A helical surface that mixes charged and greasy side chains poses a chemical problem: a binder has to cover the hydrophobic parts without leaving the polar groups beside them unpaired. The target here was such a surface on the regulator of cell morphogenesis and NO signaling from Facklamia, possibly a single domain of that protein, and the binder was a nanobody.

Target sequence: MKWKAFLLKNEDKLSTYLNAICKVHGSHHPEVYDVRANYEMILDNIDNEEKVGVLLEEMDDLSNHFEVPNDTCETYQAVYQDLARLYGLYQKR

Starting nanobody: QVQLQESGGGLVQAGGSLRLSCAASGTTFPIYIMGWYRQAPGKEREFVATILLYGYTKYADSVKGRFTISRDNAKNTVYLQMNSLKPEDTAVYYCAVTLSGRSMKEYWGQGTQVTVSS

All structures and binding outcomes below came from computation, and none was measured in an experiment. Residues were numbered sequentially along each chain, without an antibody numbering scheme. Every edit was made in the nanobody's binding loops (CDR1 to CDR3), and each design was built on and compared with the incumbent, the best design up to that point.

## Design 1: Ser100Gly

Ser100 lay in CDR3 and had no assignable contacts, because the starting nanobody could not be placed reliably on the target. Ser100Gly was predicted to be helpful and became the incumbent. Gly100 only grazed target Met41, so the gain probably came from letting the loop bend or approach more closely.

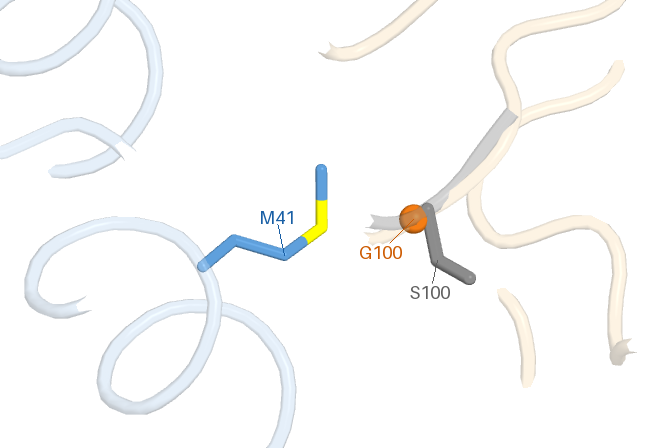
Ser100Gly near target Met41, with the old side chain in gray, the new one in orange and target residues in blue. Only one of the repeated predictions is pictured each time, with dashes for its possible hydrogen bonds; the text counts only contacts that most of the models share.

## Design 2: Ser103Gly

Further along CDR3, Ser103 formed a backbone hydrogen bond with target Lys51. With Ser103Gly the modelled interface improved greatly, and the edit was carried forward. Gly103 kept that bond and added a backbone bond with target Asn45. Glycine allows backbone angles that other residues disfavor, which may have let the loop reach both partners.

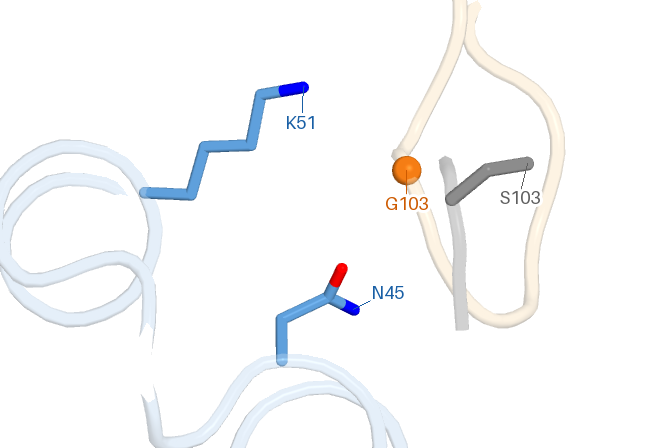
Ser103Gly with target Asn45 and Lys51.

## Design 3: Leu52Tyr/Lys58Arg

In CDR2, Leu52 rested against target Asp34, and Lys58 formed a salt bridge with target Asp61. Leu52Tyr/Lys58Arg was predicted to be highly deleterious and was discarded. The nanobody no longer had a dependable placement. Arginine conserved the positive charge, making the bulkier tyrosine the likelier cause, although this pair alone could not establish that.

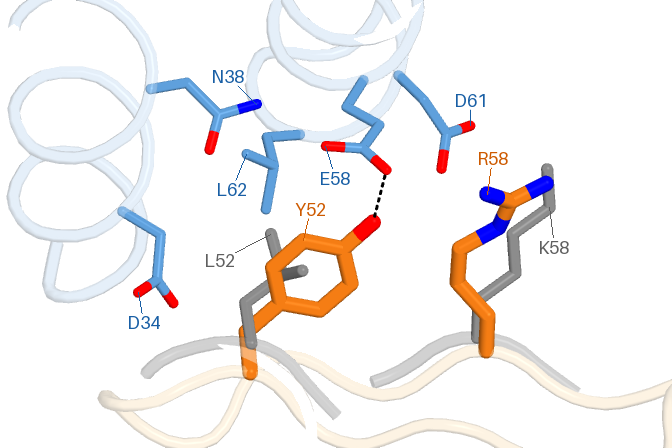
Leu52Tyr/Lys58Arg with target Asp34, Asn38, Glu58, Asp61 and Leu62.

## Design 4: Leu53Arg/Lys58Arg

This design replaced Leu53 of CDR2, which had a backbone hydrogen bond with target Asp34, and Lys58, the partner of target Asp61. Computed binding was essentially unchanged, and the incumbent stayed. Arg58 preserved the salt bridge, while Arg53 only brushed Asp34. Either basic residue therefore seemed able to serve at position 58, which strengthened the suspicion about Tyr52.

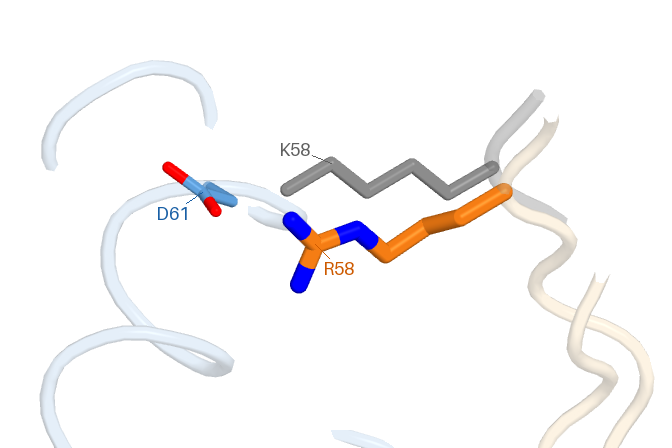
Lys58Arg with target Asp61.

## Design 5: Tyr54Leu

Tyr54 of CDR2 lay against target Tyr33, Asp34 and Ala37 and made a backbone hydrogen bond with Asp34. Tyr54Leu was predicted to diminish binding sharply and was not kept. No reliable bound arrangement remained. Leucine is hydrophobic but lacks a broad, flat face, suggesting that this patch needed more than a greasy side chain.

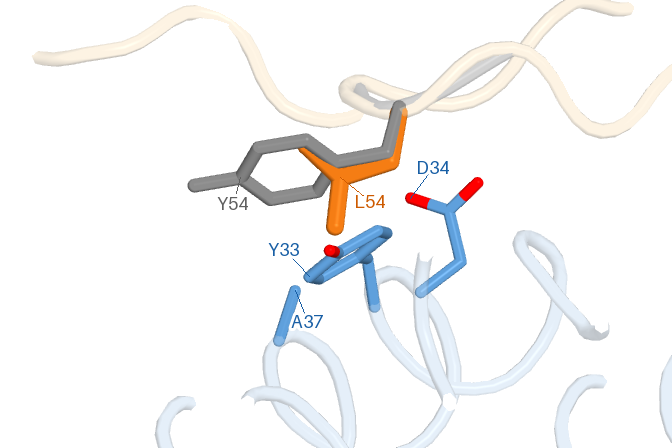
Tyr54Leu laid onto the incumbent's pose, with target Tyr33, Asp34 and Ala37.

## Design 6: Tyr32Ile

In CDR1, Tyr32 covered target Ala37 and Met41. The modelled interface deteriorated with Tyr32Ile, and the incumbent was retained. Ile32 still met Met41 but no longer reached Ala37, while nanobody Met104 gained a backbone hydrogen bond with target Lys51. The lost packing or isoleucine's branched shape may have mattered, but the contacts did not settle the cause.

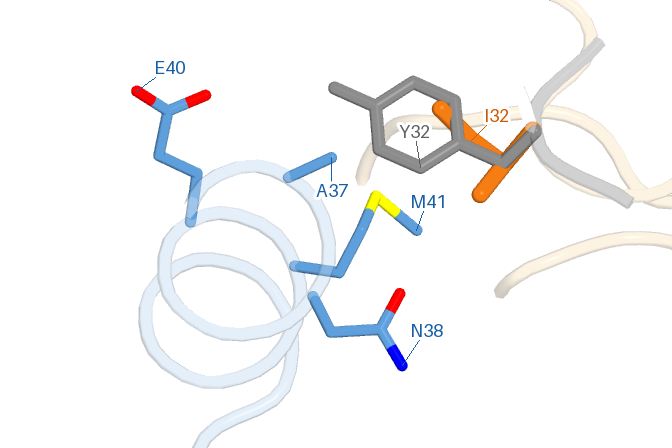
Tyr32Ile with target Ala37, Asn38, Glu40 and Met41.

## Design 7: Tyr54Ile

Isoleucine was next substituted for Tyr54, whose ring sat against target Tyr33, Asp34 and Ala37. Computed binding went down steeply, and the edit was dropped. As with leucine, the complex could not be modelled with confidence. A differently branched aliphatic side chain apparently could not stand in for the ring either.

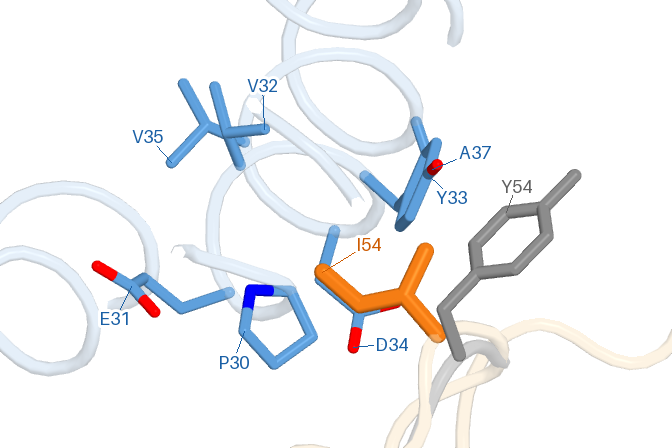
Tyr54Ile laid onto the incumbent's pose, with target residues including Tyr33, Asp34 and Ala37.

## Design 8: Tyr54Phe

Tyr54Phe removed only the hydroxyl from the residue that contacted target Tyr33, Asp34 and Ala37. It was predicted to be neutral, so the incumbent kept its tyrosine. Phe54 reproduced the packing and the backbone hydrogen bond with Asp34. The ring thus appeared to do the work, with the hydroxyl dispensable.

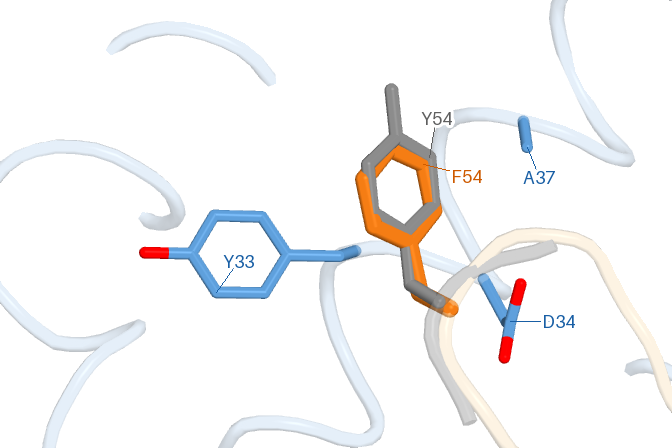
Tyr54Phe with target Tyr33, Asp34 and Ala37.

## Design 9: Leu53Glu

Leu53Glu introduced an acid where leucine had made a backbone hydrogen bond with target Asp34. The edit was predicted to be harmful and was set aside. Glu53 lost the bond and touched target Asp34 and Ala37 only lightly. Repulsion between neighboring carboxylates was a plausible reason.

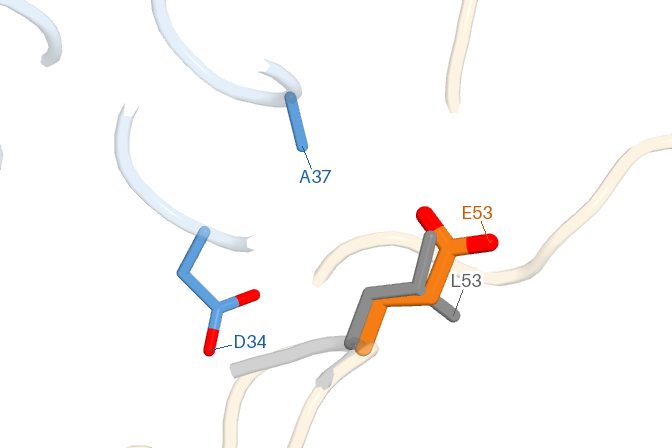
Leu53Glu with target Asp34 and Ala37.

## Design 10: Tyr56Phe/Lys105Val

Tyr56 of CDR2 had a backbone hydrogen bond with target Asp34 and leaned on target Leu62, whereas Lys105 of CDR3 had no persistent target contact. With Tyr56Phe/Lys105Val the modelled interface deteriorated severely, leaving the incumbent in place. The nanobody's position became uncertain. A hydroxyl and a positive charge had been removed together, so neither loss could be singled out.

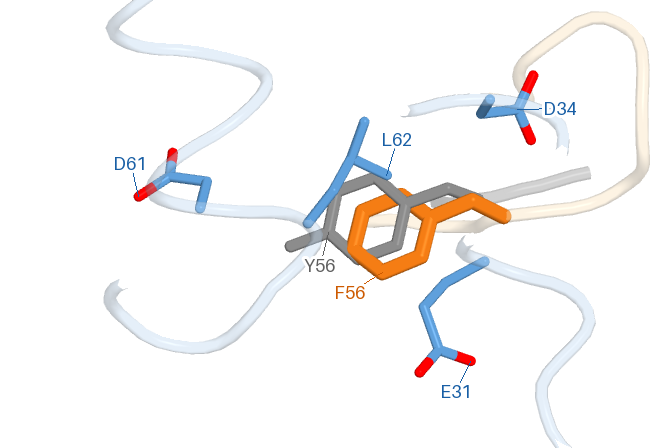
Tyr56Phe with target Glu31, Asp34, Asp61 and Leu62.

## Design 11: Tyr54Asn

Here a small polar amide replaced the Tyr54 ring that covered target Tyr33, Asp34 and Ala37. Tyr54Asn was predicted to be very harmful and was rejected. Again no trustworthy pose emerged. Of the residues tried at this position, only the aromatic ones held the modelled complex together, probably by spreading a flat surface over the helix.

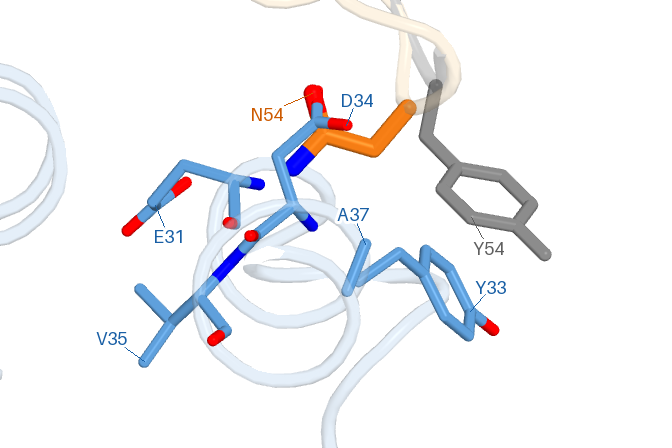
Tyr54Asn laid onto the incumbent's pose, with target Glu31, Tyr33, Asp34, Val35 and Ala37.

## Design 12: Tyr56His/Met104Tyr

Tyr56 engaged target Asp34 and Leu62, and Met104 of CDR3 nestled among target Met41, Asn45, Lys51 and Leu55. Tyr56His/Met104Tyr was predicted to diminish binding greatly and was not adopted. His56 kept the tyrosine's contacts. Tyr104 gained a backbone hydrogen bond with Asn45 but lost Leu55, and nanobody Gly103 lost its bond with Lys51. These changes hinted that a rigid ring fitted poorly at position 104, though neither edit was tested alone.

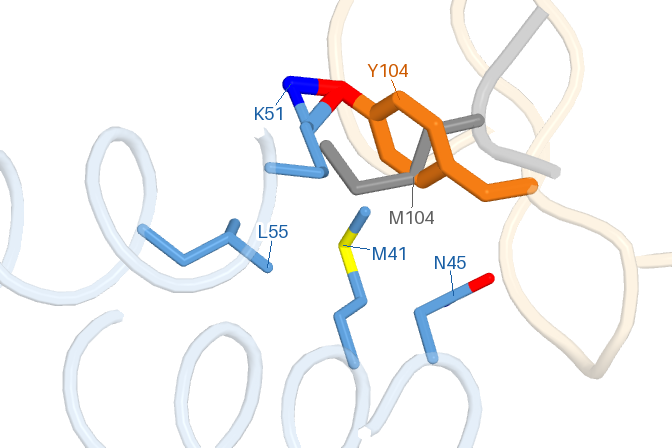
Met104Tyr with target Met41, Asn45, Lys51 and Leu55.

## Design 13: Tyr32Asn/Leu53Arg

This design exchanged Tyr32, which rested on target Ala37 and Met41, and Leu53, with its backbone hydrogen bond to target Asp34. Computed binding went up, and Tyr32Asn/Leu53Arg became the incumbent. Asn32 contacted Met41 alone, and Arg53 retained the backbone bond. Arginine may have suited the acidic surroundings, but it had brought no gain when paired with Lys58Arg, and the contacts did not explain the improvement. The credit belonged to the pair. Since Asn32 also lacked the Ala37 contact, that loss alone seemed insufficient to explain the Tyr32Ile result.

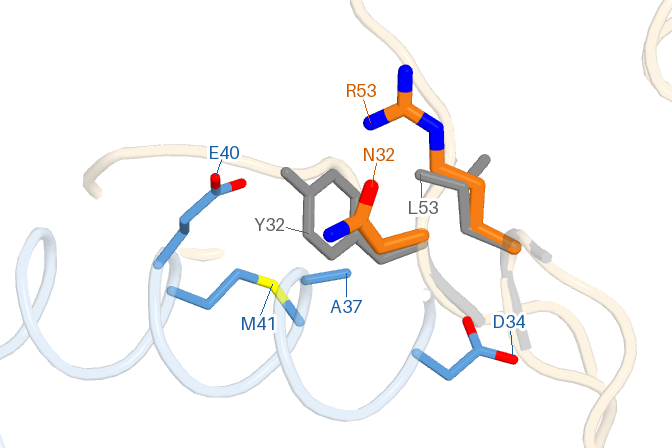
Tyr32Asn/Leu53Arg with target Asp34, Ala37, Glu40 and Met41.

## Design 14: Leu52Tyr

Leu52, still lying against target Asp34, was now changed to tyrosine on its own. The edit was predicted to be strongly deleterious and was discarded. The nanobody again lacked a credible placement. Tyr52 was thus sufficient to disrupt this incumbent, probably because its ring was too large for the space beside Asp34.

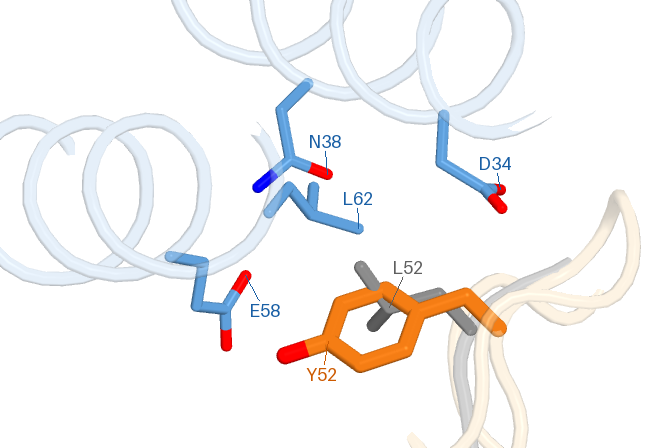
Leu52Tyr with target Asp34, Asn38, Glu58 and Leu62.

## Design 15: Lys105Val

Lys105 had no lasting contact with the target, and this time Lys105Val was the only edit. Computed binding went down sharply, so the lysine stayed. No well-defined complex remained, a result that direct contacts did not explain. Lysine may have supported the CDR3 conformation or complemented the target's acidic surface from a distance. This edit could also have accounted for design 10, leaving the effect of Tyr56Phe unknown.

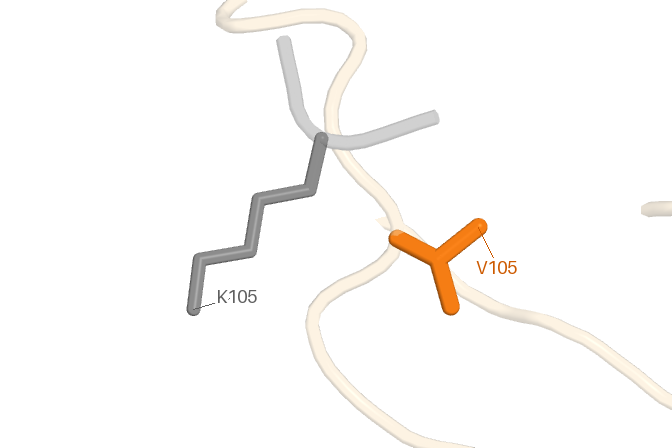
Lys105Val, with no target residue close enough to be drawn.

## Design 16: Leu99Ile

Leu99 of CDR3 made only glancing contact with target Met41. Its replacement by isoleucine was predicted to be very harmful, and the incumbent stood. Ile99 had no steady target contact. Nanobody Gly103 lost its backbone hydrogen bond with target Lys51, while Met104 gained one with target Asn45. Branching next to the backbone may have shifted the loop, transmitting the effect to residues further along.

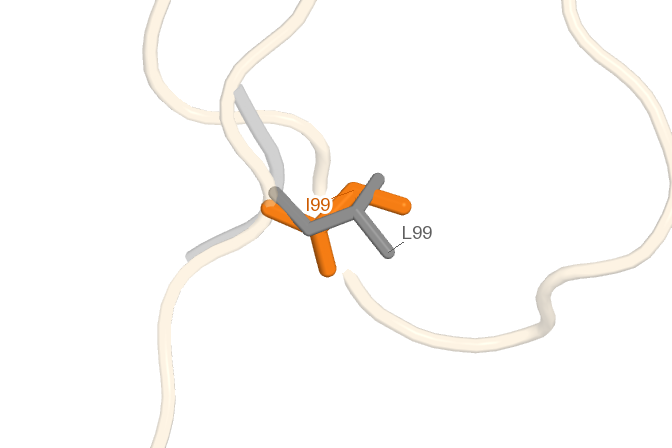
Leu99Ile, with no target residue near enough to be shown.

## Design 17: Met104Leu

Met104Leu altered the side chain lodged among target Met41, Asn45, Lys51 and Leu55. The modelled interface deteriorated, and methionine was retained. Leu104 kept the other contacts but did not reach Leu55. The nanobody also lost the Gly103 bond with target Lys51 and the Lys58 salt bridge with target Asp61, although Tyr56 gained a hydrogen bond with Asp61. Leucine and tyrosine had both missed Leu55, suggesting that methionine's slender, flexible chain fitted this patch best.

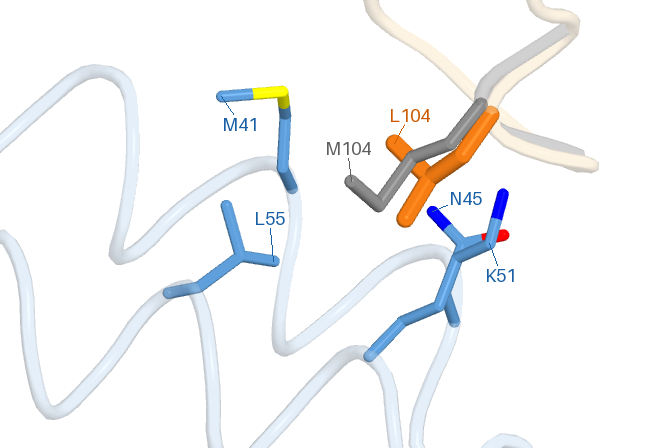
Met104Leu with target Met41, Asn45, Lys51 and Leu55.

## Design 18: Arg53Ser

Arg53 held a backbone hydrogen bond with target Asp34 before it was shortened to serine. Arg53Ser was predicted to diminish binding substantially and was not carried forward. Ser53 merely skimmed Asp34, and neighboring Tyr54 lost its contact with target Ala37. Taken with the leucine and glutamate results, this suggested that a sizeable, non-acidic side chain helped to seat CDR2.

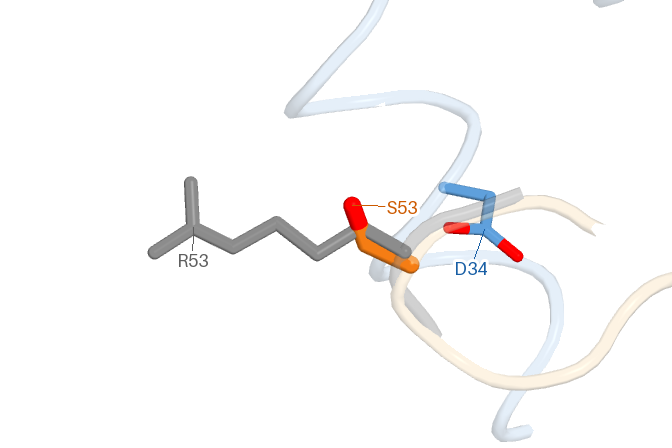
Arg53Ser with target Asp34.

## Design 19: Gly101Met

Gly101 of CDR3 formed a backbone hydrogen bond with target Asn45. With Gly101Met, computed binding went down by a wide margin, and the incumbent was kept. Met101 made only slight contact with target Asp44, and both it and Gly103 lacked the bonds to Asn45. A side chain here probably prevented the turn from lying close against the helix.

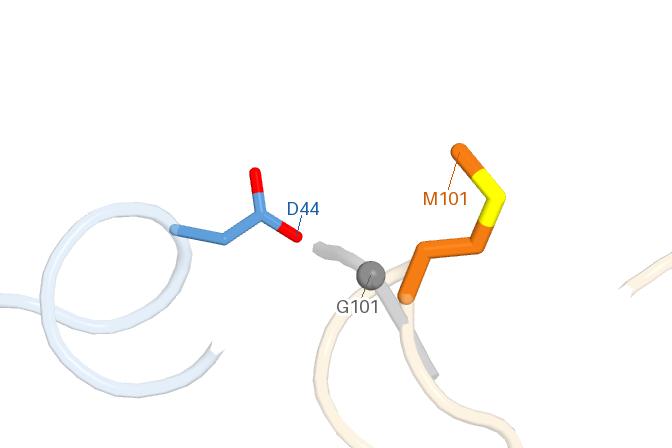
Gly101Met with target Asp44.

## What the target favored

The best design overall was design 13, which carried Tyr32Asn/Leu53Arg/Ser100Gly/Ser103Gly. It was predicted to bind far better than the starting nanobody, and its interface was modelled with confidence.

Final nanobody: QVQLQESGGGLVQAGGSLRLSCAASGTTFPINIMGWYRQAPGKEREFVATILRYGYTKYADSVKGRFTISRDNAKNTVYLQMNSLKPEDTAVYYCAVTLGGRGMKEYWGQGTQVTVSS

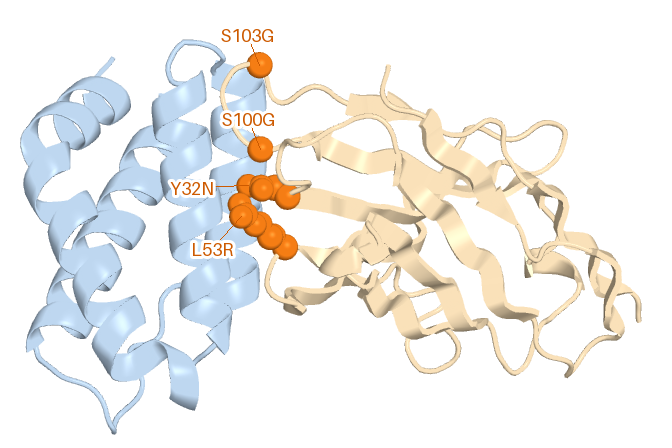
The whole final complex, with the target in pale blue, the nanobody in pale orange and the side chains that differ from the start as orange spheres.

In CDR2, the predictions favored a loop that gathered around target Asp34, with backbone hydrogen bonds involving Arg53, Tyr54, Gly55 and Tyr56. Position 54 needed an aromatic ring, tyrosine or phenylalanine, over target Tyr33 and Ala37. Leucine suited position 52, and arginine or leucine suited position 53. Tyr56 lay against target Asp61 and Leu62, and a basic residue at position 58 paired with Asp61.

In CDR3, they favored glycines at positions 100, 101 and 103, with Gly101 and Gly103 bonding to target Asn45 and Gly103 also to Lys51. Methionine at 104 spanned target Met41, Asn45, Lys51 and Leu55. In CDR1, Asn32 contacted Met41, although its benefit was seen only together with Arg53.

The predictions disfavored tyrosine at 52, an acidic or very small residue at 53, a non-aromatic residue at 54, a bulky side chain at 101 and leucine at 104. They also disfavored the beta-branched replacements tried at 32, 99 and 105, even though Leu99 and Lys105 had little or no direct contact with the target.